The target is a DUF5348 domain-containing protein from Paenibacillaceae.

Target sequence: MRKNAFLTYDPSKDQWGVKLRGRWYRMSCGERFGLKIGRTYVGCRLELDTTWYVELPDNTRFILHPRSAYSVSVEA

Starting nanobody, numbered sequentially along the chain: QVQLQESGGGLVAAGGSLRLSCAASGNVFRLVSTGWYRQAPGKERELVASIFITGSTKYADSVKGRFTISRDNAKNTVYLAMASLKPEDTAVYYCAAADYRNWFARPDNAKDMDYWGQGTQVTVSS

In silico complex, binder last:
């Protein structure tokens, strides 16, 4: 079941995750989810190279800023 | 549901130009990728050009510099402008699009497209 959430950064653990029903869930490298672009959730994959980013299906790298919250759709 | 309707095909002399249109209707907000594919008799269907929701485009090597894909979001229509047409471009041209709910869909892979038009014939004479 897919759920809408906000993807946020935890600097103490150097990890990204989502809060669902009051519980934190870490998002691992290689995990796929929907990133909201405009009105549409676009499939992407979380990755870490020199910085955190998501990779879109057209091979665009979208750099994640640690102070930003991103609207996402995740499989729960 | 999404429906795709191609138009603009026909017979044209070599060196000529055509513009194909792909009008999308229905739940068009579902579309993350739209593209043109073509199939000549006895050949496999191949990518011609694709445009992703980010605006990025991809072209088959055989059409680079001659064909241009573009999108008009207000009309929910994707165009293929074809110039310097060659007899080798003769094929049925299909519009196809990927749904955002398929998180694994690649924008340039026919097997990942969820919606297909009926096709429009392009014939380039010598």
């Amino acid at each position: 079941m897919r759920k809408n959430a906000f993807l946020t950064y935890d600097p103490s653990k150097d990890q990204w995750g989502v809060k669902l029903r009051g519980r934190w869930y870490r998002m691992s490298c290689g995990e796929r989810f929907g990133l909201k672009i405009g009105r549409t959730y676009v499939g992407c994959r979380l990755e870490l190279d020199t910085t955190w980013y998501v990779e879109l299906p057209d091979n665009t790298r979208f750099i994640l800023h640690p102070r930003s919250a991103y609207s996402v759709s995740v499989e729960a | 549901q999404v429906q795709l309707q191609e138009s603009g095909g026909g017979l044209v002399a070599a060196g000529g130009s055509l513009r194909l249109s792909c009008a999308a209707s229905g739940n068009v907000f579902r579309l993350v990728s739209t593209g043109w594919y073509r199939q000549a008799p006895g050949k496999e269907r191949e990518l011609v050009a694709s445009i992703f929701i980010t605006g990025s485009t991809k072209y088959a090597d055989s059409v680079k510099g001659r064909f241009t894909i573009s999108r008009d979001n207000a009309k929910n229509t994707v165009y293929l402008a074809m110039a310097s047409l060659k007899p080798e471009d003769t094929a049925v041209y299909y519009c196809a699009a990927a749904d955002y709910r398929n998180w694994f869909a690649r924008p340039d892979n026919a097997k990942d497209m969820d919606y297909w038009g009926q096709g429009t014939q392009v014939t380039v004479s010598s």

All structures and effects described here come from computational prediction, and none has been measured.

## Trial 1

The starting nanobody, the first template, receives Tyr100→Met and Phe104→Ala in CDR3. Tyr100 packs against target Thr40 and Tyr41, and Phe104 against target Arg32. The pair is predicted to impair binding severely, and no reliable bound arrangement emerges. Removing two aromatic rings may cost too much packing, though their separate effects are unknown.

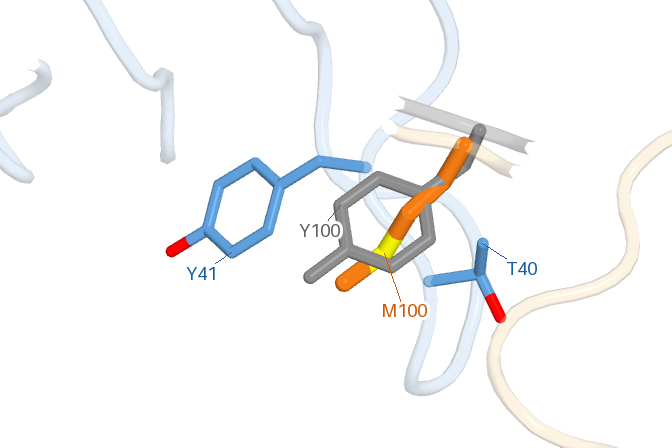
Tyr100→Met beside target Thr40 and Tyr41, with the old side chain in gray, the new one in orange and target residues in blue. Each close-up shows one of several predicted models, with close polar atoms joined by dashes; the text counts only contacts that most of the models share.

## Trial 2

Arg101→Phe and Lys111→Glu both fall in CDR3. Arg101 makes a backbone hydrogen bond to target Arg2, while Lys111 has no consistent partner. The edits are predicted to improve binding, and both enter the template. Phe101 keeps the hydrogen bond and adds packing against Arg2, while Glu111 makes no steady contact. An aromatic ring plausibly suits arginine better than another positive charge does, but the lower net charge may also contribute.

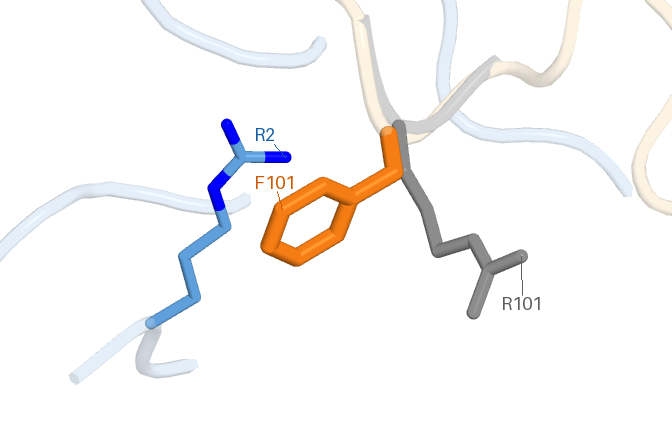
Arg101→Phe beside target Arg2.

## Trial 3

CDR1 receives Phe29→Asp, Arg30→Gly and Thr34→Leu. Only Phe29 steadily engages the target, resting on its Arg39 and making a backbone hydrogen bond to its Thr40. The set is predicted to diminish binding sharply and is dropped.

Asp29 forms a salt bridge with Arg39 but loses both original interactions. Gly30 grazes Thr40, and Leu34 has no regular partner. Binder Ile53 and Tyr100 also stop packing on Thr40, as does binder Ser56 on target Asp58. One salt bridge apparently cannot offset this wider loosening.

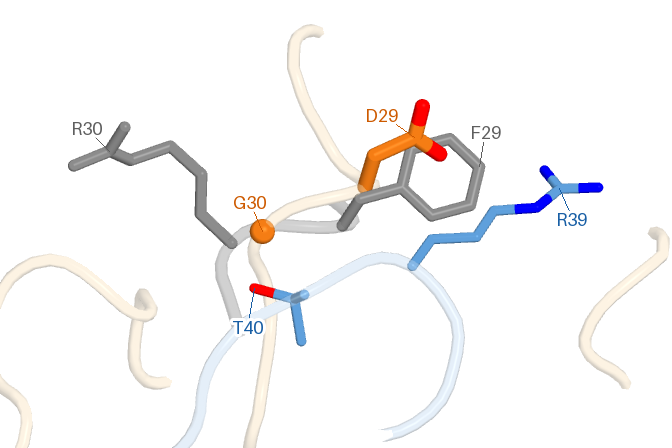
Phe29→Asp and Arg30→Gly with target Arg39 and Thr40.

## Trial 4

Ala105→Val enlarges a CDR3 residue that only brushes target Pro57. Predicted binding is essentially unchanged, so the template keeps alanine. Val105 does pack against Pro57, and binder Thr54 gains packing on target Asp58, but these additions seem too minor to register.

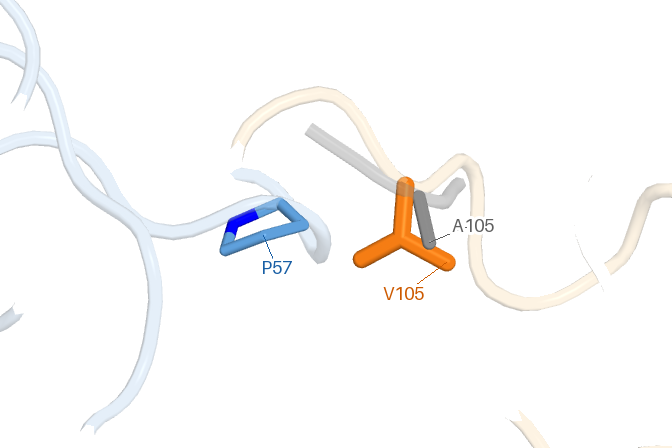
Ala105→Val beside target Pro57.

## Trial 5

Phe52→Trp in CDR2 accompanies Phe104→Asp. Phe52 lies against target Val42, Pro57 and Asp58, and Phe104 against target Arg32. The combination is predicted to destabilize the complex greatly and is rejected. With no dependable model of the bound state, the cause is uncertain. Tryptophan may crowd its site, and aspartate, despite complementing arginine's charge, offers little packing surface.

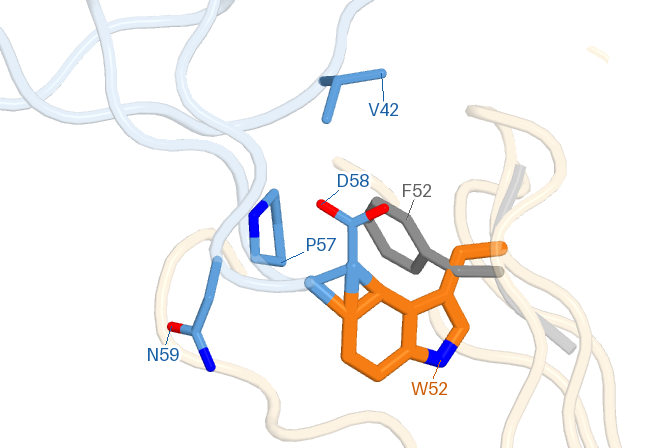
Phe52→Trp with target Val42, Pro57, Asp58 and Asn59.

## Trial 6

This trial combines Ile53→Val, Phe101→Ile and Trp103→Glu. Ile53 in CDR2 touches target Thr40 and Val42, and Phe101 engages target Arg2. Trp103 in CDR3 spans target Arg2, Arg32, Phe33, Gly34, Gly43, Ser73 and Val74. The edits are expected to hurt badly and are discarded. The variant cannot be placed with confidence. Replacing the broad indole with a small charged group is the likeliest cause, though it is not tested alone.

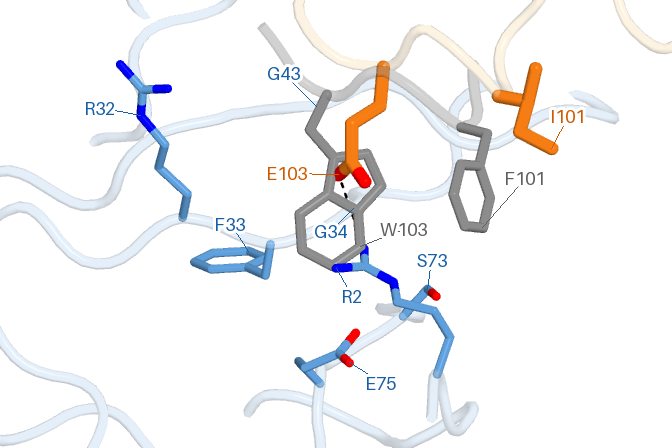
Trp103→Glu and Phe101→Ile among target residues including Arg2, Arg32, Phe33, Gly34 and Gly43.

## Trial 7

Phe104→Val and Pro107→Leu alter two CDR3 residues that rest on the target, the first on its Arg32 and the second on its Pro57 and Asp58. The pair is predicted to impair binding heavily, so the template stands. No credible pose results. Valine may be too short to cover Arg32, and losing proline may relax the loop's shape.

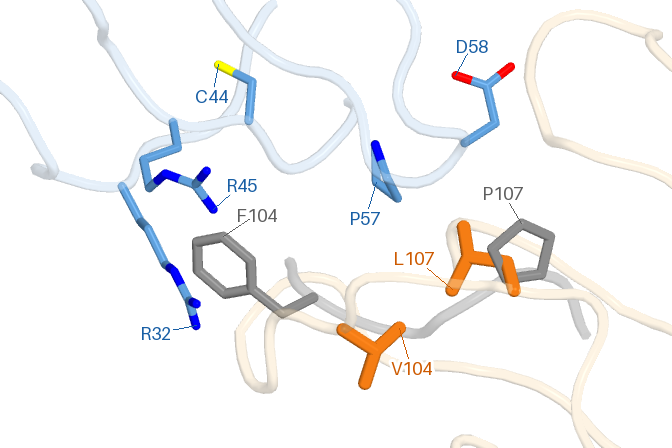
Pro107→Leu and Phe104→Val with target Arg32, Cys44, Arg45, Pro57 and Asp58.

## Trial 8

The binder edits are Thr34→Leu, Thr57→Ile and Phe101→Arg. Neither threonine consistently touches the target, whereas Phe101 packs on and hydrogen-bonds to its Arg2. The set is predicted to diminish binding and is not kept.

Arg101 retains the backbone bond but loses the packing, and binder Ser56 no longer packs on target Asp58. Leu34 and Ile57 find no steady partners. The result mirrors trial 2 and supports a preference for the ring at 101, although the other edits may share responsibility.

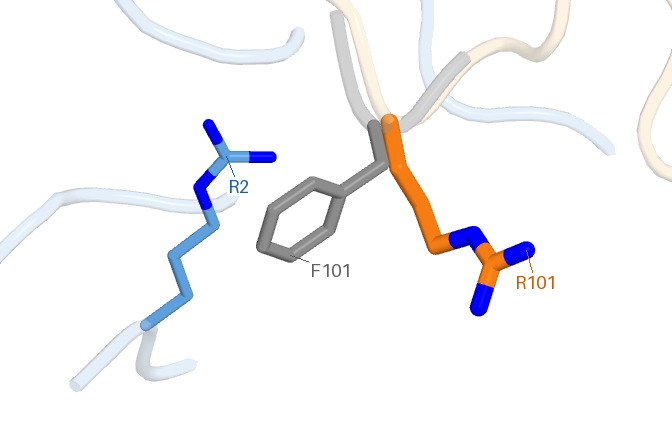
Phe101→Arg beside target Arg2.

## Trial 9

Tyr100→Ala removes the ring that lies against target Thr40 and Tyr41. This single edit is predicted to boost binding and joins the template. Ala100 only skims those two residues, so contacts do not explain the gain. A small side chain may let CDR3 settle more comfortably. The result also suggests that losing this ring was not itself the problem in trial 1.

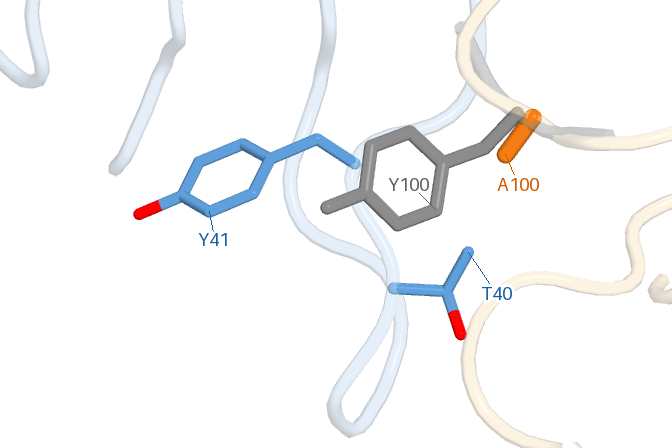
Tyr100→Ala with target Thr40 and Tyr41.

## Trial 10

CDR3 receives Phe101→Glu, Trp103→Gln and Pro107→Lys. The existing residues cover, respectively, target Arg2, the broad patch around target Phe33 and Gly34, and target Pro57 and Asp58. The edits are predicted to destabilize the complex severely and are abandoned. No trustworthy binding mode remains. Although glutamate and lysine could complement nearby charges, flexible polar chains are probably poor substitutes for three packed rings.

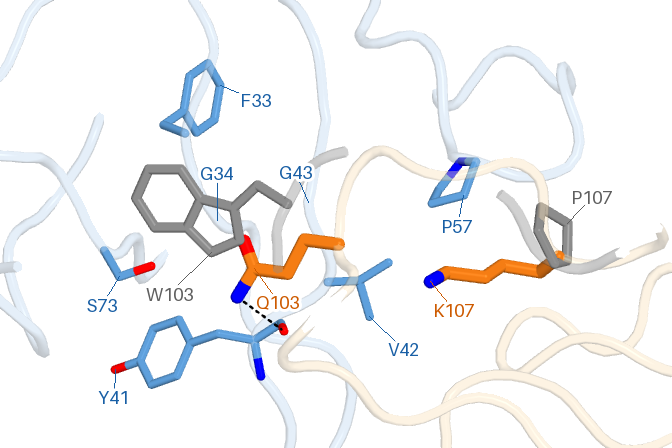
Trp103→Gln and Pro107→Lys among target residues including Phe33, Gly34, Gly43, Pro57 and Ser73.

## Trial 11

Phe29→His and Phe104→Arg each replace a ring lying on a target arginine, Arg39 and Arg32 respectively. Phe29 also makes the backbone hydrogen bond to target Thr40. Together the edits are expected to help, and both are carried forward.

His29 preserves both interactions. Arg104 packs against Arg32 despite their like charges, while binder Ser56 loses its packing on target Asp58. Flat guanidinium groups can stack, which may explain why arginine is tolerated, but the contacts reveal neither the source of the gain nor which edit supplies it.

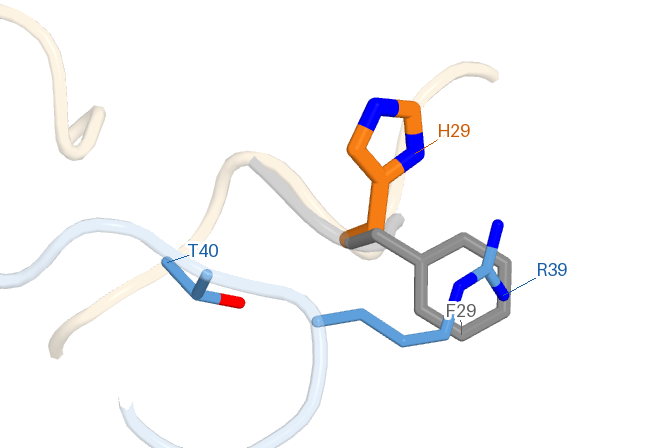
Phe29→His with target Arg39 and Thr40.

## Trial 12

Leu31→Ile changes a CDR1 residue that just grazes target Thr40. The edit is predicted to leave binding about the same and is not adopted. Ile31 makes equally little contact, as might be expected for an isomer swapped in at the edge of the interface.

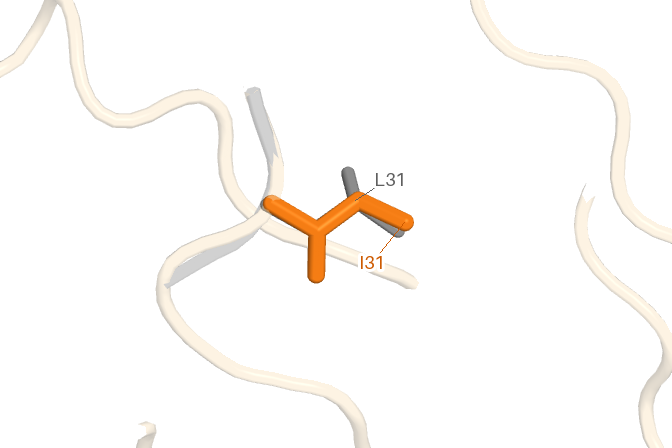
Leu31→Ile, with no target residue near enough to be drawn.

## Trial 13

Leu31→Ile, Thr57→Ile and Ala105→Val place one edit in each CDR. Leu31 and Ala105 lightly touch target Thr40 and Pro57 respectively, and binder Thr57 has no stable contact. The combination is predicted to stabilize the complex and becomes the template.

Val105 packs on Pro57, and binder Ser56 regains its packing on target Asp58. Ile31 remains marginal, and Ile57 has no steady partner. The edits at 31 and 105 were each neutral alone, so small effects may be adding up, or Ile57 may act indirectly on CDR2.

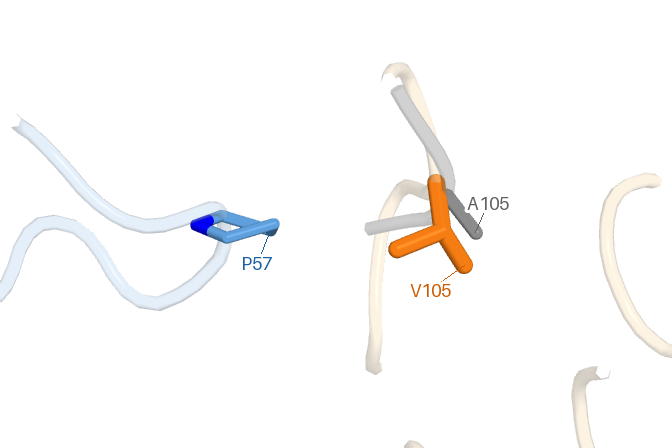
Ala105→Val next to target Pro57.

## Trial 14

Thr54→Asn in CDR2 is paired with Arg104→Asp. Thr54 hydrogen-bonds to target Asp58, and Arg104 lies against target Arg32. These edits are expected to hurt greatly and are left out. The bound arrangement becomes uncertain. Asparagine may miss the hydrogen-bond geometry, and, as in trial 5, placing an opposite charge at 104 fails to rescue the variant.

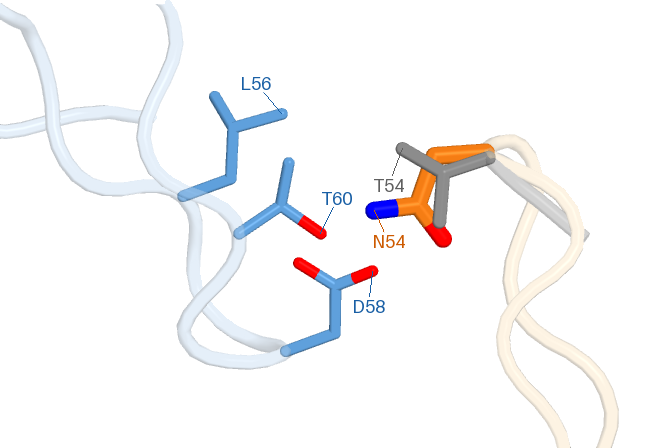
Thr54→Asn, laid onto the earlier design's pose, with target Leu56, Asp58 and Thr60.

## Trial 15

Phe52→Met and Arg104→Thr replace the binder's contacts with the target's Val42, Pro57 and Asp58 patch and with its Arg32, respectively. The pair is predicted to diminish binding drastically, and the template is retained. The variant has no well-defined position on the target. Methionine lacks a rigid flat face and threonine lacks reach, and either could be responsible.

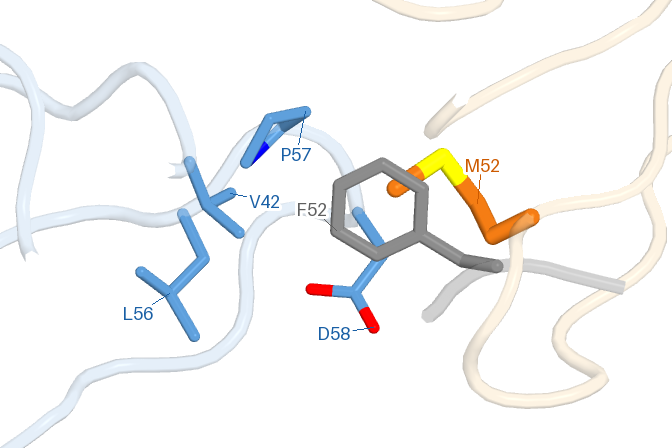
Phe52→Met with target Val42, Leu56, Pro57 and Asp58.

## Trial 16

Val32→Leu in CDR1 comes with Ile53→Ala. Both binder residues pack against target Val42, and Ile53 also meets target Thr40. The edits are predicted to impair binding severely and are set aside. No convincing pose is found. Enlarging one side chain while shrinking the other may spoil a close hydrophobic fit around Val42.

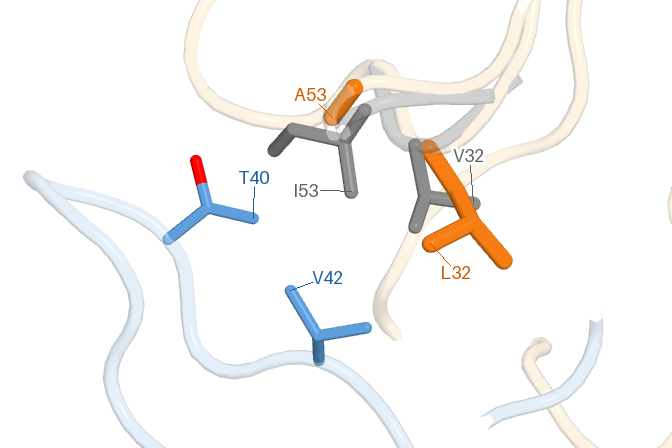
Ile53→Ala and Val32→Leu, laid onto the earlier design's pose, with target Thr40 and Val42.

## Trial 17

CDR3 receives Ala100→Phe, Phe101→Gln and Glu111→Lys. Ala100 skims target Thr40 and Tyr41, Phe101 engages target Arg2, and Glu111 has no regular contact. The set is predicted to destabilize the complex greatly and is rejected. It yields no reliable model, so the individual effects are unclear, but each edit works against an earlier gain by restoring bulk at 100, removing the ring at 101 or returning lysine to 111.

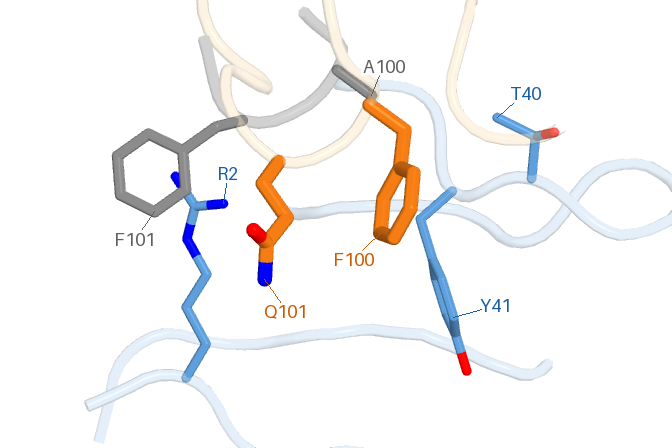
Ala100→Phe and Phe101→Gln with target Arg2, Thr40 and Tyr41.

## The resulting design

The best design is the template from trial 13. It carries Phe29→His, Leu31→Ile, Thr57→Ile, Tyr100→Ala, Arg101→Phe, Phe104→Arg, Ala105→Val and Lys111→Glu. Its interface is modelled with confidence, and it is predicted to bind far better than the starting nanobody.

Final sequence: QVQLQESGGGLVAAGGSLRLSCAASGNVHRIVSTGWYRQAPGKERELVASIFITGSIKYADSVKGRFTISRDNAKNTVYLAMASLKPEDTAVYYCAAADAFNWRVRPDNAEDMDYWGQGTQVTVSS

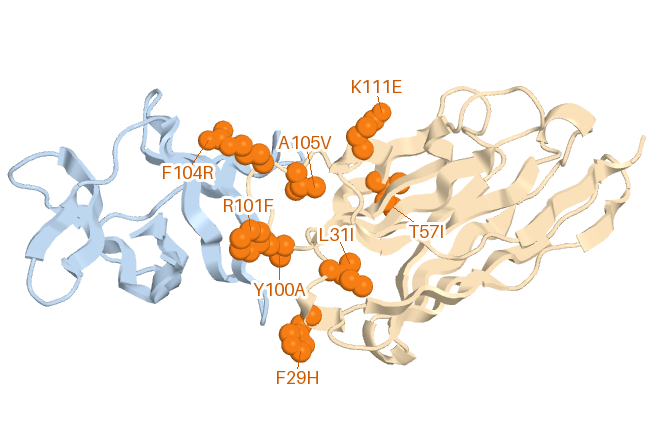
The whole final complex, with the target in pale blue, the binder in pale orange and side chains that differ from the start as orange spheres.

## What the target wants

The predictions favor flat side chains against the target's strands and arginines. Binder Trp103 makes the broadest contact, around target Phe33, Gly34 and Gly43. Target Arg2 is best served by phenylalanine at 101, Arg39 by histidine or phenylalanine at 29, and Arg32 by arginine or phenylalanine at 104. Backbone hydrogen bonds to target Arg2 and Thr40 accompany this packing.

Around target Val42 and Pro57, the predictions favor closely fitting nonpolar residues in the binder: Val32, Phe52, Ile53 and Pro107, with Val105 a tolerated addition. Target Asp58 takes hydrogen bonds from the small hydroxyl-bearing binder residues Thr54 and Ser56. At binder position 100, alanine is preferred to tyrosine despite making less contact.

The changes to avoid are polar replacements for Trp103, short side chains at 104, resizing the residues around target Val42, and trading packing for an acidic group facing a target arginine. Each appears only alongside other edits, so these cautions rest on patterns across variants and are less certain than the isolated result at position 100.